# Minibinder edits against an ArsR family regulator

The target was an ArsR family transcriptional regulator from Pseudomonadota.

Target sequence: MMDMLSEEAVRMKERVEEASAFLKSLANPDRLLVACALVDGERSVRELEDLLGIRQPGLSQQLGALREAGLVVARKAGKQVFYRLADPRVETFITTMHALFCAPQAGRGGDGDGH

Starting binder sequence: MSEEEMMRFLLGGLFLREVVEQEGPKSELARRAARMARRLVKILRRYNSVEGELVAEFIEQLIRDYEAQQ

Predicted complex (target, then binder):
Amino acid sequence: MMDMLSEEAVRMKERVEEASAFLKSLANPDRLLVACALVDGERSVRELEDLLGIRQPGLSQQLGALREAGLVVARKAGKQVFYRLADPRVETFITTMHALFCAPQAGRGGDGDGH
Amino acid sequence: MSEEEMMRFLLGGLFLREVVEQEGPKSELARRAARMARRLVKILRRYNSVEGELVAEFIEQLIRDYEAQQ
Repeated sequence: MMDMLSEEAVRMKERVEEASAFLKSLANPDRLLVACALVDGERSVRELEDLLGIRQPGLSQQLGALREAGLVVARKAGKQVFYRLADPRVETFITTMHALFCAPQAGRGGDGDGH
Repeated sequence: MSEEEMMRFLLGGLFLREVVEQEGPKSELARRAARMARRLVKILRRYNSVEGELVAEFIEQLIRDYEAQQ
């Protein structure tokens, strides 16, 4: 009985450590916007610029930070570079935020818009 | 509750703490993160599970820490 509660607490603490380390890379408005744009699939750097309005070199810096953290991967196709999410926890996080903010609270913009 | 579900709730709740650290406790993003955290607690309390209660209590502490900085 007590060992089962202890096991559940240990599992939760491990998940908390994992979640905390992961979120240090994402708790930034611009990186969140990039992650959101990649949830639906791979996008080129040009597509990301067009969707997000983030000017170079700022976009390249954010993509670099995400790549260094292991959250995205790049592939080259000719002269274009494409990015996609590499860590399933990013999609899990974005999906959770989107689903939980679908019913707006008073005085707020739509869910997901404030990334 | 599955591990995937637990991770979803923990990510949603811990986002509040990370935003407070990086953007400040009075930032608009922190306020939105706090609203999300409060909704997560409500959802967790409907699970009727030991894991759900543990996660809910953890997130409530994060909310209390946030509120203390207002």

Nothing was measured in the laboratory: all structures and binding outcomes here are computational predictions.

## The hydrophobic face and its flanks

The predicted interaction between the target and the Phe15→Leu/Phe58→Ala mutant suffered badly. Phe15, on the binder's first helix, had rested against target Ala27, Leu32 and Phe93, while Phe58, on its third, had covered target Met12 and Val16. The mutant could not be placed reliably on the target. Removing both rings probably left hydrophobic surface poorly filled, though their separate costs could not be distinguished.

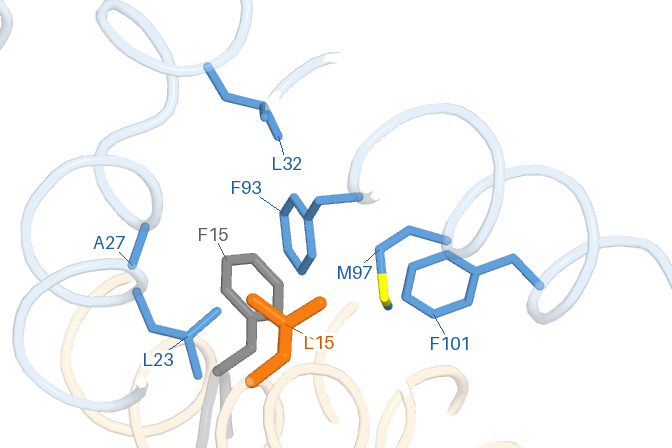
Phe15→Leu near target Leu23, Ala27, Leu32 and Phe93, with the old side chain gray, the new one orange and target residues blue. The close-ups each come from a single predicted structure, whose polar contacts are dashed; some don't hold up in repeat predictions, and the text doesn't count them.

With Met36→Phe, on the binder's second helix, predicted engagement with the target intensified. Methionine had touched target Met97 and Phe101; the ring met target Leu100 and Phe101 instead, and binder Arg32 also reached Phe101. A broad nonpolar side chain plausibly suited this oily patch as it was then occupied. The mutant became the parent sequence.

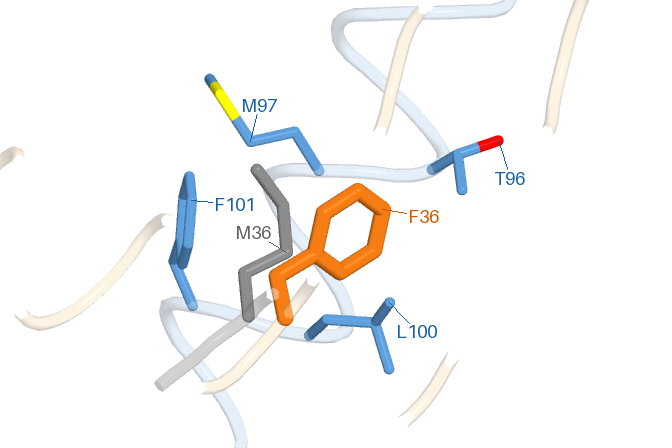
Met36→Phe beside target Thr96, Met97, Leu100 and Phe101.

The Phe36→Val/Arg39→Phe/Leu54→Ile edits seemed to hurt predicted binding severely. In the parent sequence, Phe36 lay against target Leu100 and Phe101, Arg39 grazed target Leu100, and third-helix Leu54 touched target Glu8. No dependable complex emerged. Valine may have been too short for the patch, and both valine and isoleucine fit helices less comfortably, but no single edit could be blamed.

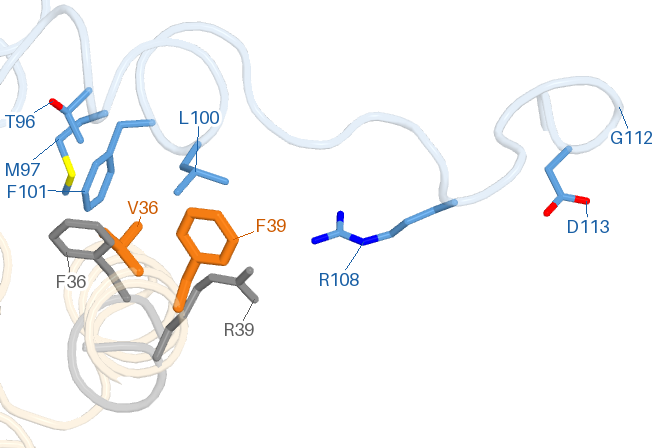
Phe36→Val and Arg39→Phe near target Thr96, Met97, Leu100 and Phe101.

For Val50→Lys, computed binding held about steady. This third-helix position touched target Glu8 before and after, but the lysine formed no salt bridge with it. Binder Phe15 picked up target Leu100, while binder Arg32 and Phe36 let go of target Phe101. The position appeared to be a tolerant one, and the edit was not kept.

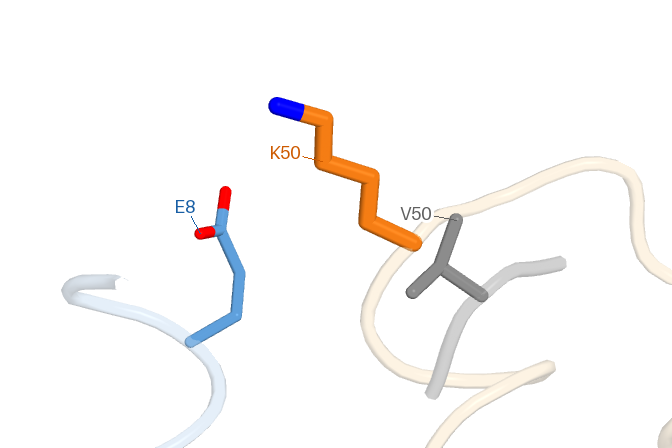
Val50→Lys beside target Glu8.

According to the prediction, the Gln22→Glu mutant bound about as well as the parent sequence. Glutamine, toward the end of the binder's first helix, had hydrogen-bonded to the backbone of target Lys24 and touched target Ala27. Glutamate lay against both, but lost the hydrogen bond and did not pair with the lysine's charge. The parent sequence stayed unchanged.

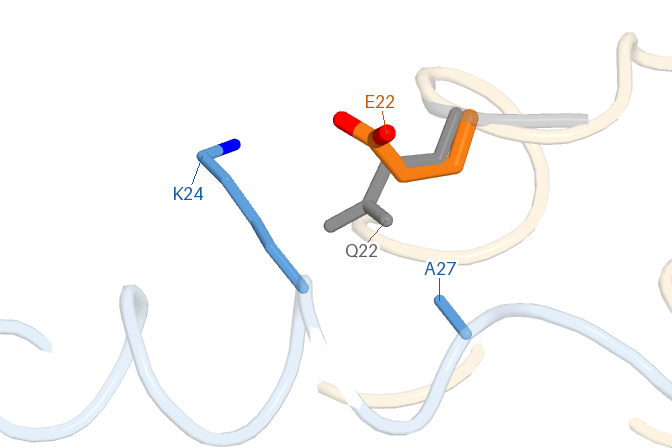
Gln22→Glu near target Lys24 and Ala27, with the old binder overlaid on the new pose.

The modelled interaction suffered with Arg39→Ser. The second-helix arginine had only brushed target Leu100, and serine made no lasting contact. Farther away, binder Met6 lost target Met12, and binder Met7 lost target Glu18 and Ala19. So faint a local contact hardly explained the decline; arginine's greater preference for helices may have mattered.

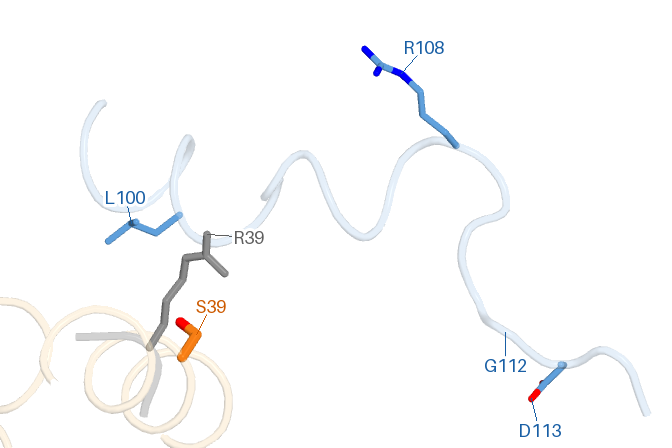
Arg39→Ser near target Leu100, Arg108, Gly112 and Asp113.

## The first helix and its neighbours

The Leu11→Tyr/Phe36→Met/Leu54→Met mutant's engagement with the target was predicted to strengthen. Tyr11, on the binder's first helix, kept leucine's contacts with target Ala19, Phe22 and Phe93, and exchanged target Leu23 for Arg89. A ring with a polar tip plausibly suited a nonpolar pocket edged by arginine. The restored Met36 spanned target Met97, Leu100 and Phe101, Met54 stayed against target Glu8, and binder Glu18 gained a hydrogen bond to target Ser20. The credit could not be divided, and all three edits entered the parent sequence.

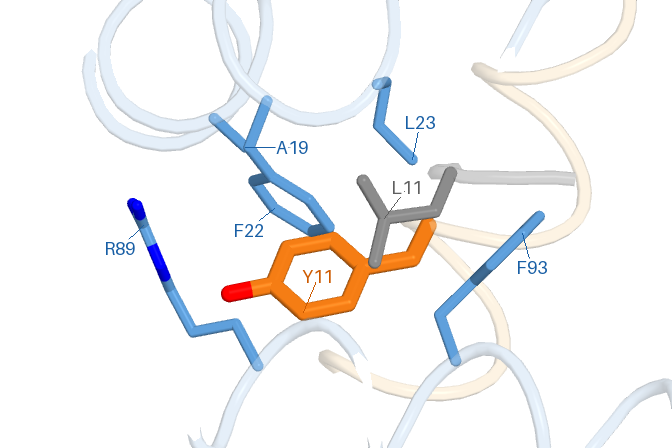
Leu11→Tyr among target Ala19, Phe22, Leu23, Arg89 and Phe93.

The Leu14→Arg/Glu18→Gln pair appeared to do great harm to computed binding. Leu14 had covered target Val16 and Leu23. Glu18, a turn along the same binder helix, had hydrogen-bonded to target Ser20 and leaned on target Leu23 and Lys24. The mutant had no credible binding arrangement. Forcing a charge onto nonpolar surface was one likely cost, and removing the acid beside Lys24 may have been another.

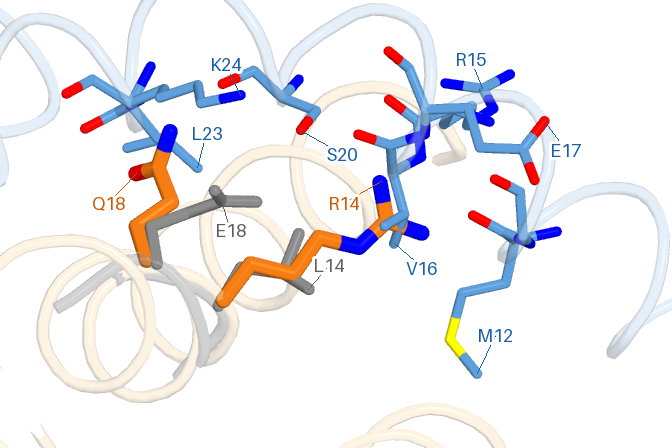
Leu14→Arg and Glu18→Gln, overlaid on the earlier design's pose, near target Val16, Ser20, Leu23 and Lys24.

For Tyr11→Lys/Arg17→Ile/Glu23→Ala, predicted binding was far lower. Tyr11 had filled the pocket by target Phe22 and Phe93, Arg17 had skimmed target Val16 and Ser20, and Glu23 had hydrogen-bonded to target Asn28 while touching Pro29. Again the placement was too uncertain to interpret. Lysine would be a poor match for an aromatic pocket next to target Arg89, though either accompanying edit could also have been costly.

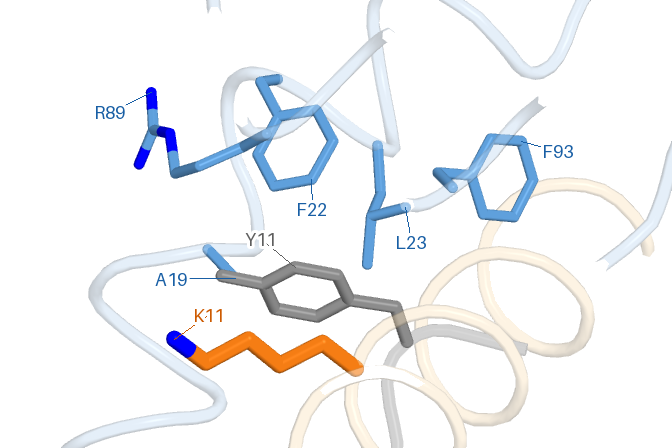
Tyr11→Lys, overlaid on the earlier design's pose, among target Ala19, Phe22, Leu23, Arg89 and Phe93.

The prediction had the Tyr11→Leu/Met36→Tyr mutant binding less well than the parent sequence. Leucine regained target Leu23 but gave up Arg89 and Phe93. Tyr36 kept target Met97 and Leu100 but missed Phe101, and the hydrogen bond from binder Glu18 to target Ser20 disappeared. Both edited positions lost an aromatic partner, so the result was consistent with a preference for Tyr11 without isolating it.

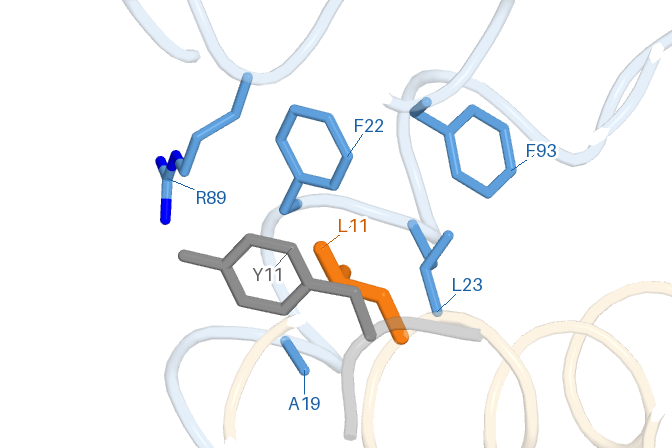
Tyr11→Leu among target Ala19, Phe22, Leu23, Arg89 and Phe93.

When Gln22→Glu was tried in the newer parent sequence, the predicted interaction benefited. Here glutamine merely lay against target Lys24 and Ala27, with no backbone hydrogen bond to lose. Glutamate preserved those contacts and formed a salt bridge with the lysine, as did binder Glu18. The acid apparently paid off once the geometry allowed charge pairing, which would also explain its earlier neutrality. The edit was carried forward.

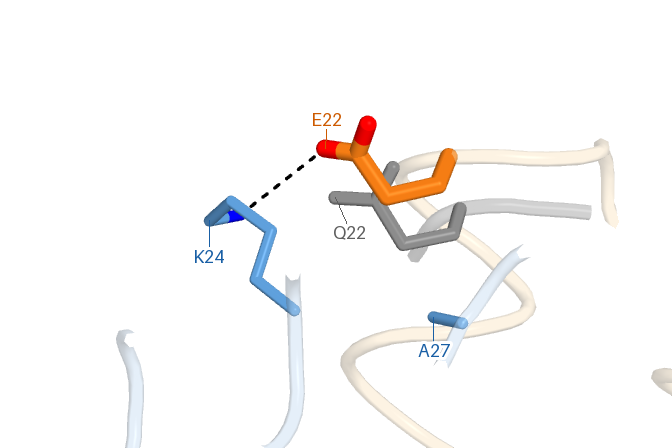
Gln22→Glu beside target Lys24 and Ala27.

## The target loop and the surface around it

The Phe15→Met mutant's predicted engagement faded sharply. The ring had joined target Leu26, Ala27, Leu32 and Phe93. Methionine kept only Phe93 from that group and turned toward target Leu23 and Phe101, while binder Glu18 lost its hydrogen bond to target Ser20 and its packing on Leu23 and Lys24. Being nonpolar was evidently not enough: the rigid ring probably helped seat this stretch of helix.

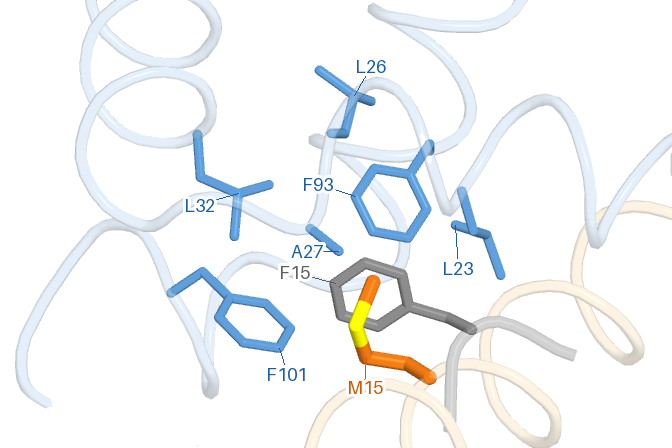
Phe15→Met among target Leu23, Leu26, Ala27, Leu32, Phe93 and Phe101.

The Phe15→Met/Leu29→Ile combination seemed to damage modelled binding heavily. It removed the same ring and reshaped a second-helix side chain that had rested on target Asn28 and Pro29. This time no trustworthy complex was found. Because the methionine edit had been so costly alone, the mutant said little about isoleucine at position 29.

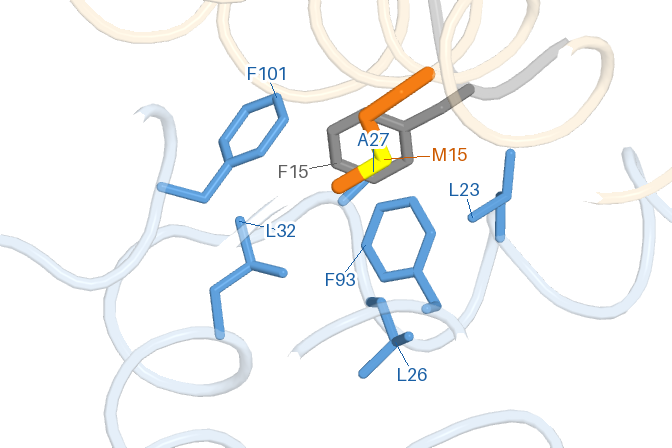
Phe15→Met near target Leu23, Leu26, Ala27, Leu32, Phe93 and Phe101.

For Glu18→Thr/Glu23→Leu/Met54→Val, computed binding dropped steeply. Thr18 still touched target Leu23 and Lys24, but lacked the salt bridge and the hydrogen bond to target Ser20. Leu23 of the binder retained target Pro29 but could not hydrogen-bond to Asn28. Val54 reached only target Glu8, whereas methionine had also reached Ala9 and Met12. Lost polar bonds and shorter reach could both have contributed.

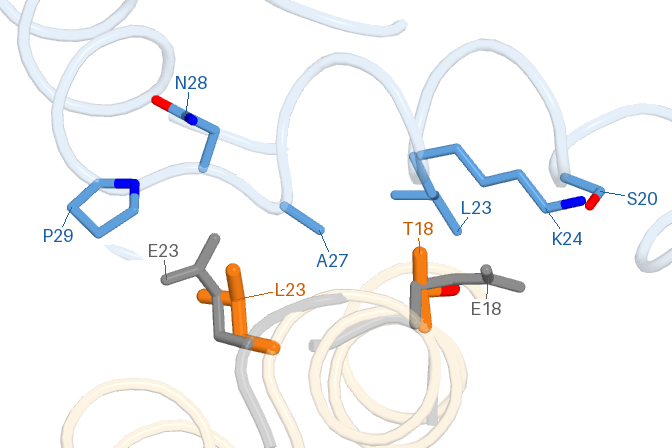
Glu18→Thr and Glu23→Leu near target Ser20, Leu23, Lys24, Asn28 and Pro29.

## The patches around target Phe101 and Val16

According to the prediction, the Arg32→Phe/Val50→Lys mutant bound better than the parent sequence. On the binder's second helix, Arg32 had touched target Phe101; the ring kept that contact and added target Met97. Binder Arg39 also reached Phe101. Val50 had only grazed target Leu5, and lysine found no regular partner. Since Val50→Lys had been neutral before, better nonpolar coverage by Phe32 was the likelier cause, although it was never tested alone. Both edits were kept.

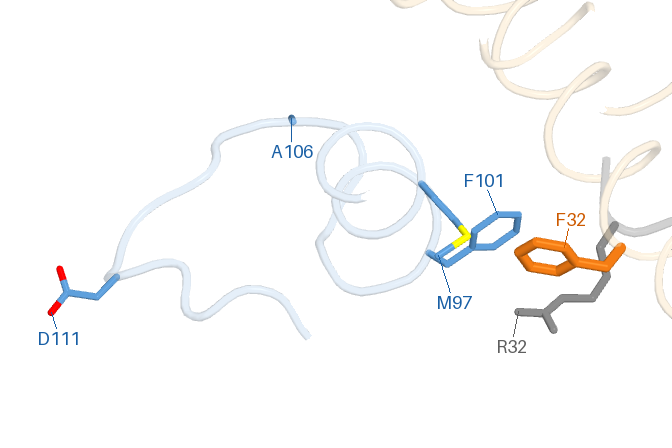
Arg32→Phe near target Met97 and Phe101.

The modelled interaction suffered when Met36→Phe was applied to this parent sequence. Methionine already reached target Phe93, Met97, Leu100 and Phe101, and the ring retained them all and added Thr96. Elsewhere, however, binder Leu10 lost target Met12, and binder Met54 lost target Glu8 and Met12. With Phe32 now a turn away, another ring may have crowded the patch and shifted the binder. An edit that had once helped thus depended on its surroundings.

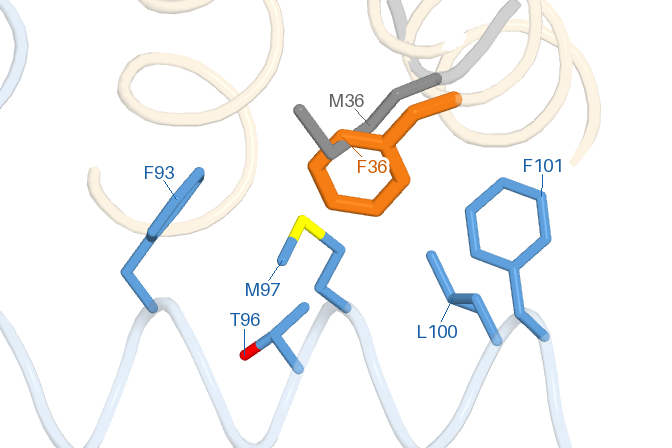
Met36→Phe among target Phe93, Thr96, Met97, Leu100 and Phe101.

With Arg17→Thr, predicted engagement weakened greatly. The first-helix arginine had made only glancing contact with target Val16 and Ser20, and threonine made none consistently. Binder Leu10 lost target Met12, and binder Leu14 lost target Leu23. Arginine's own contacts did not account for so large a loss. Threonine, which branches close to the backbone, may have unsettled the main binding helix.

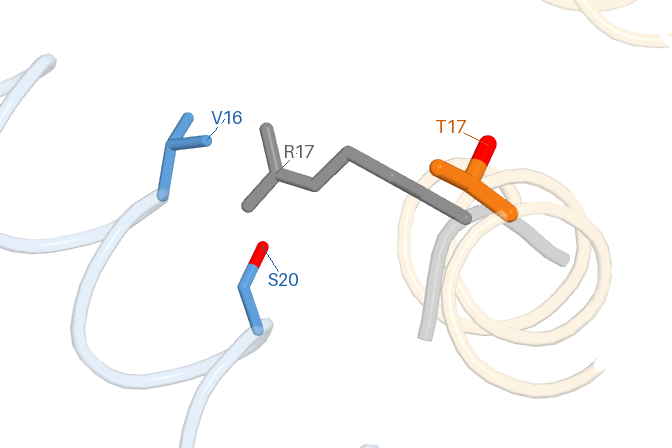
Arg17→Thr near target Val16 and Ser20.

## What the target favored

The best design carried Leu11→Tyr/Gln22→Glu/Arg32→Phe/Val50→Lys/Leu54→Met. It was predicted to bind far better than the starting binder, and its interface was modelled with confidence.

Final binder sequence: MSEEEMMRFLYGGLFLREVVEEEGPKSELARFAARMARRLVKILRRYNSKEGEMVAEFIEQLIRDYEAQQ

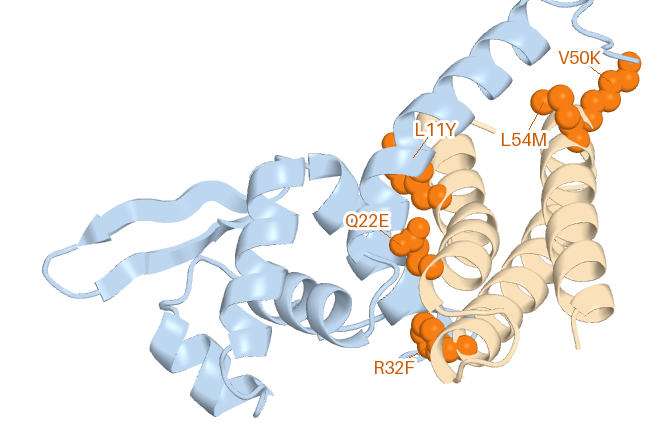
The whole final complex, with the target pale blue, the binder pale orange and side chains that differ from the start shown as orange spheres.

The predictions favored a nonpolar core on the binder's first helix: Tyr11 against target Ala19, Phe22 and Arg89, Leu14 over target Val16 and Leu23, and Phe15 against target Leu26, Ala27 and Phe93. Phe15 had the clearest support, since replacing it alone was very costly. The target's Met97, Leu100 and Phe101 patch was best served by one ring and one flexible chain, binder Phe32 and Met36. On the other flank, binder Met54 and Phe58 covered target Met12, while position 50 accepted valine or lysine.

Along the polar edge, the predictions favored acids at binder positions 18 and 22, facing target Ser20 and Lys24, and a hydrogen-bonding side chain such as Glu23 for target Asn28. Only position 22 was tested alone, and it helped only when the salt bridge formed.

The predictions argued against positive charges at binder positions 11 and 14 and against shortening the nonpolar side chains, though that evidence came largely from combined edits. They also disfavored phenylalanine at both 32 and 36, and replacing Arg17 or Arg39 with small polar residues, however marginal those arginines' contacts looked.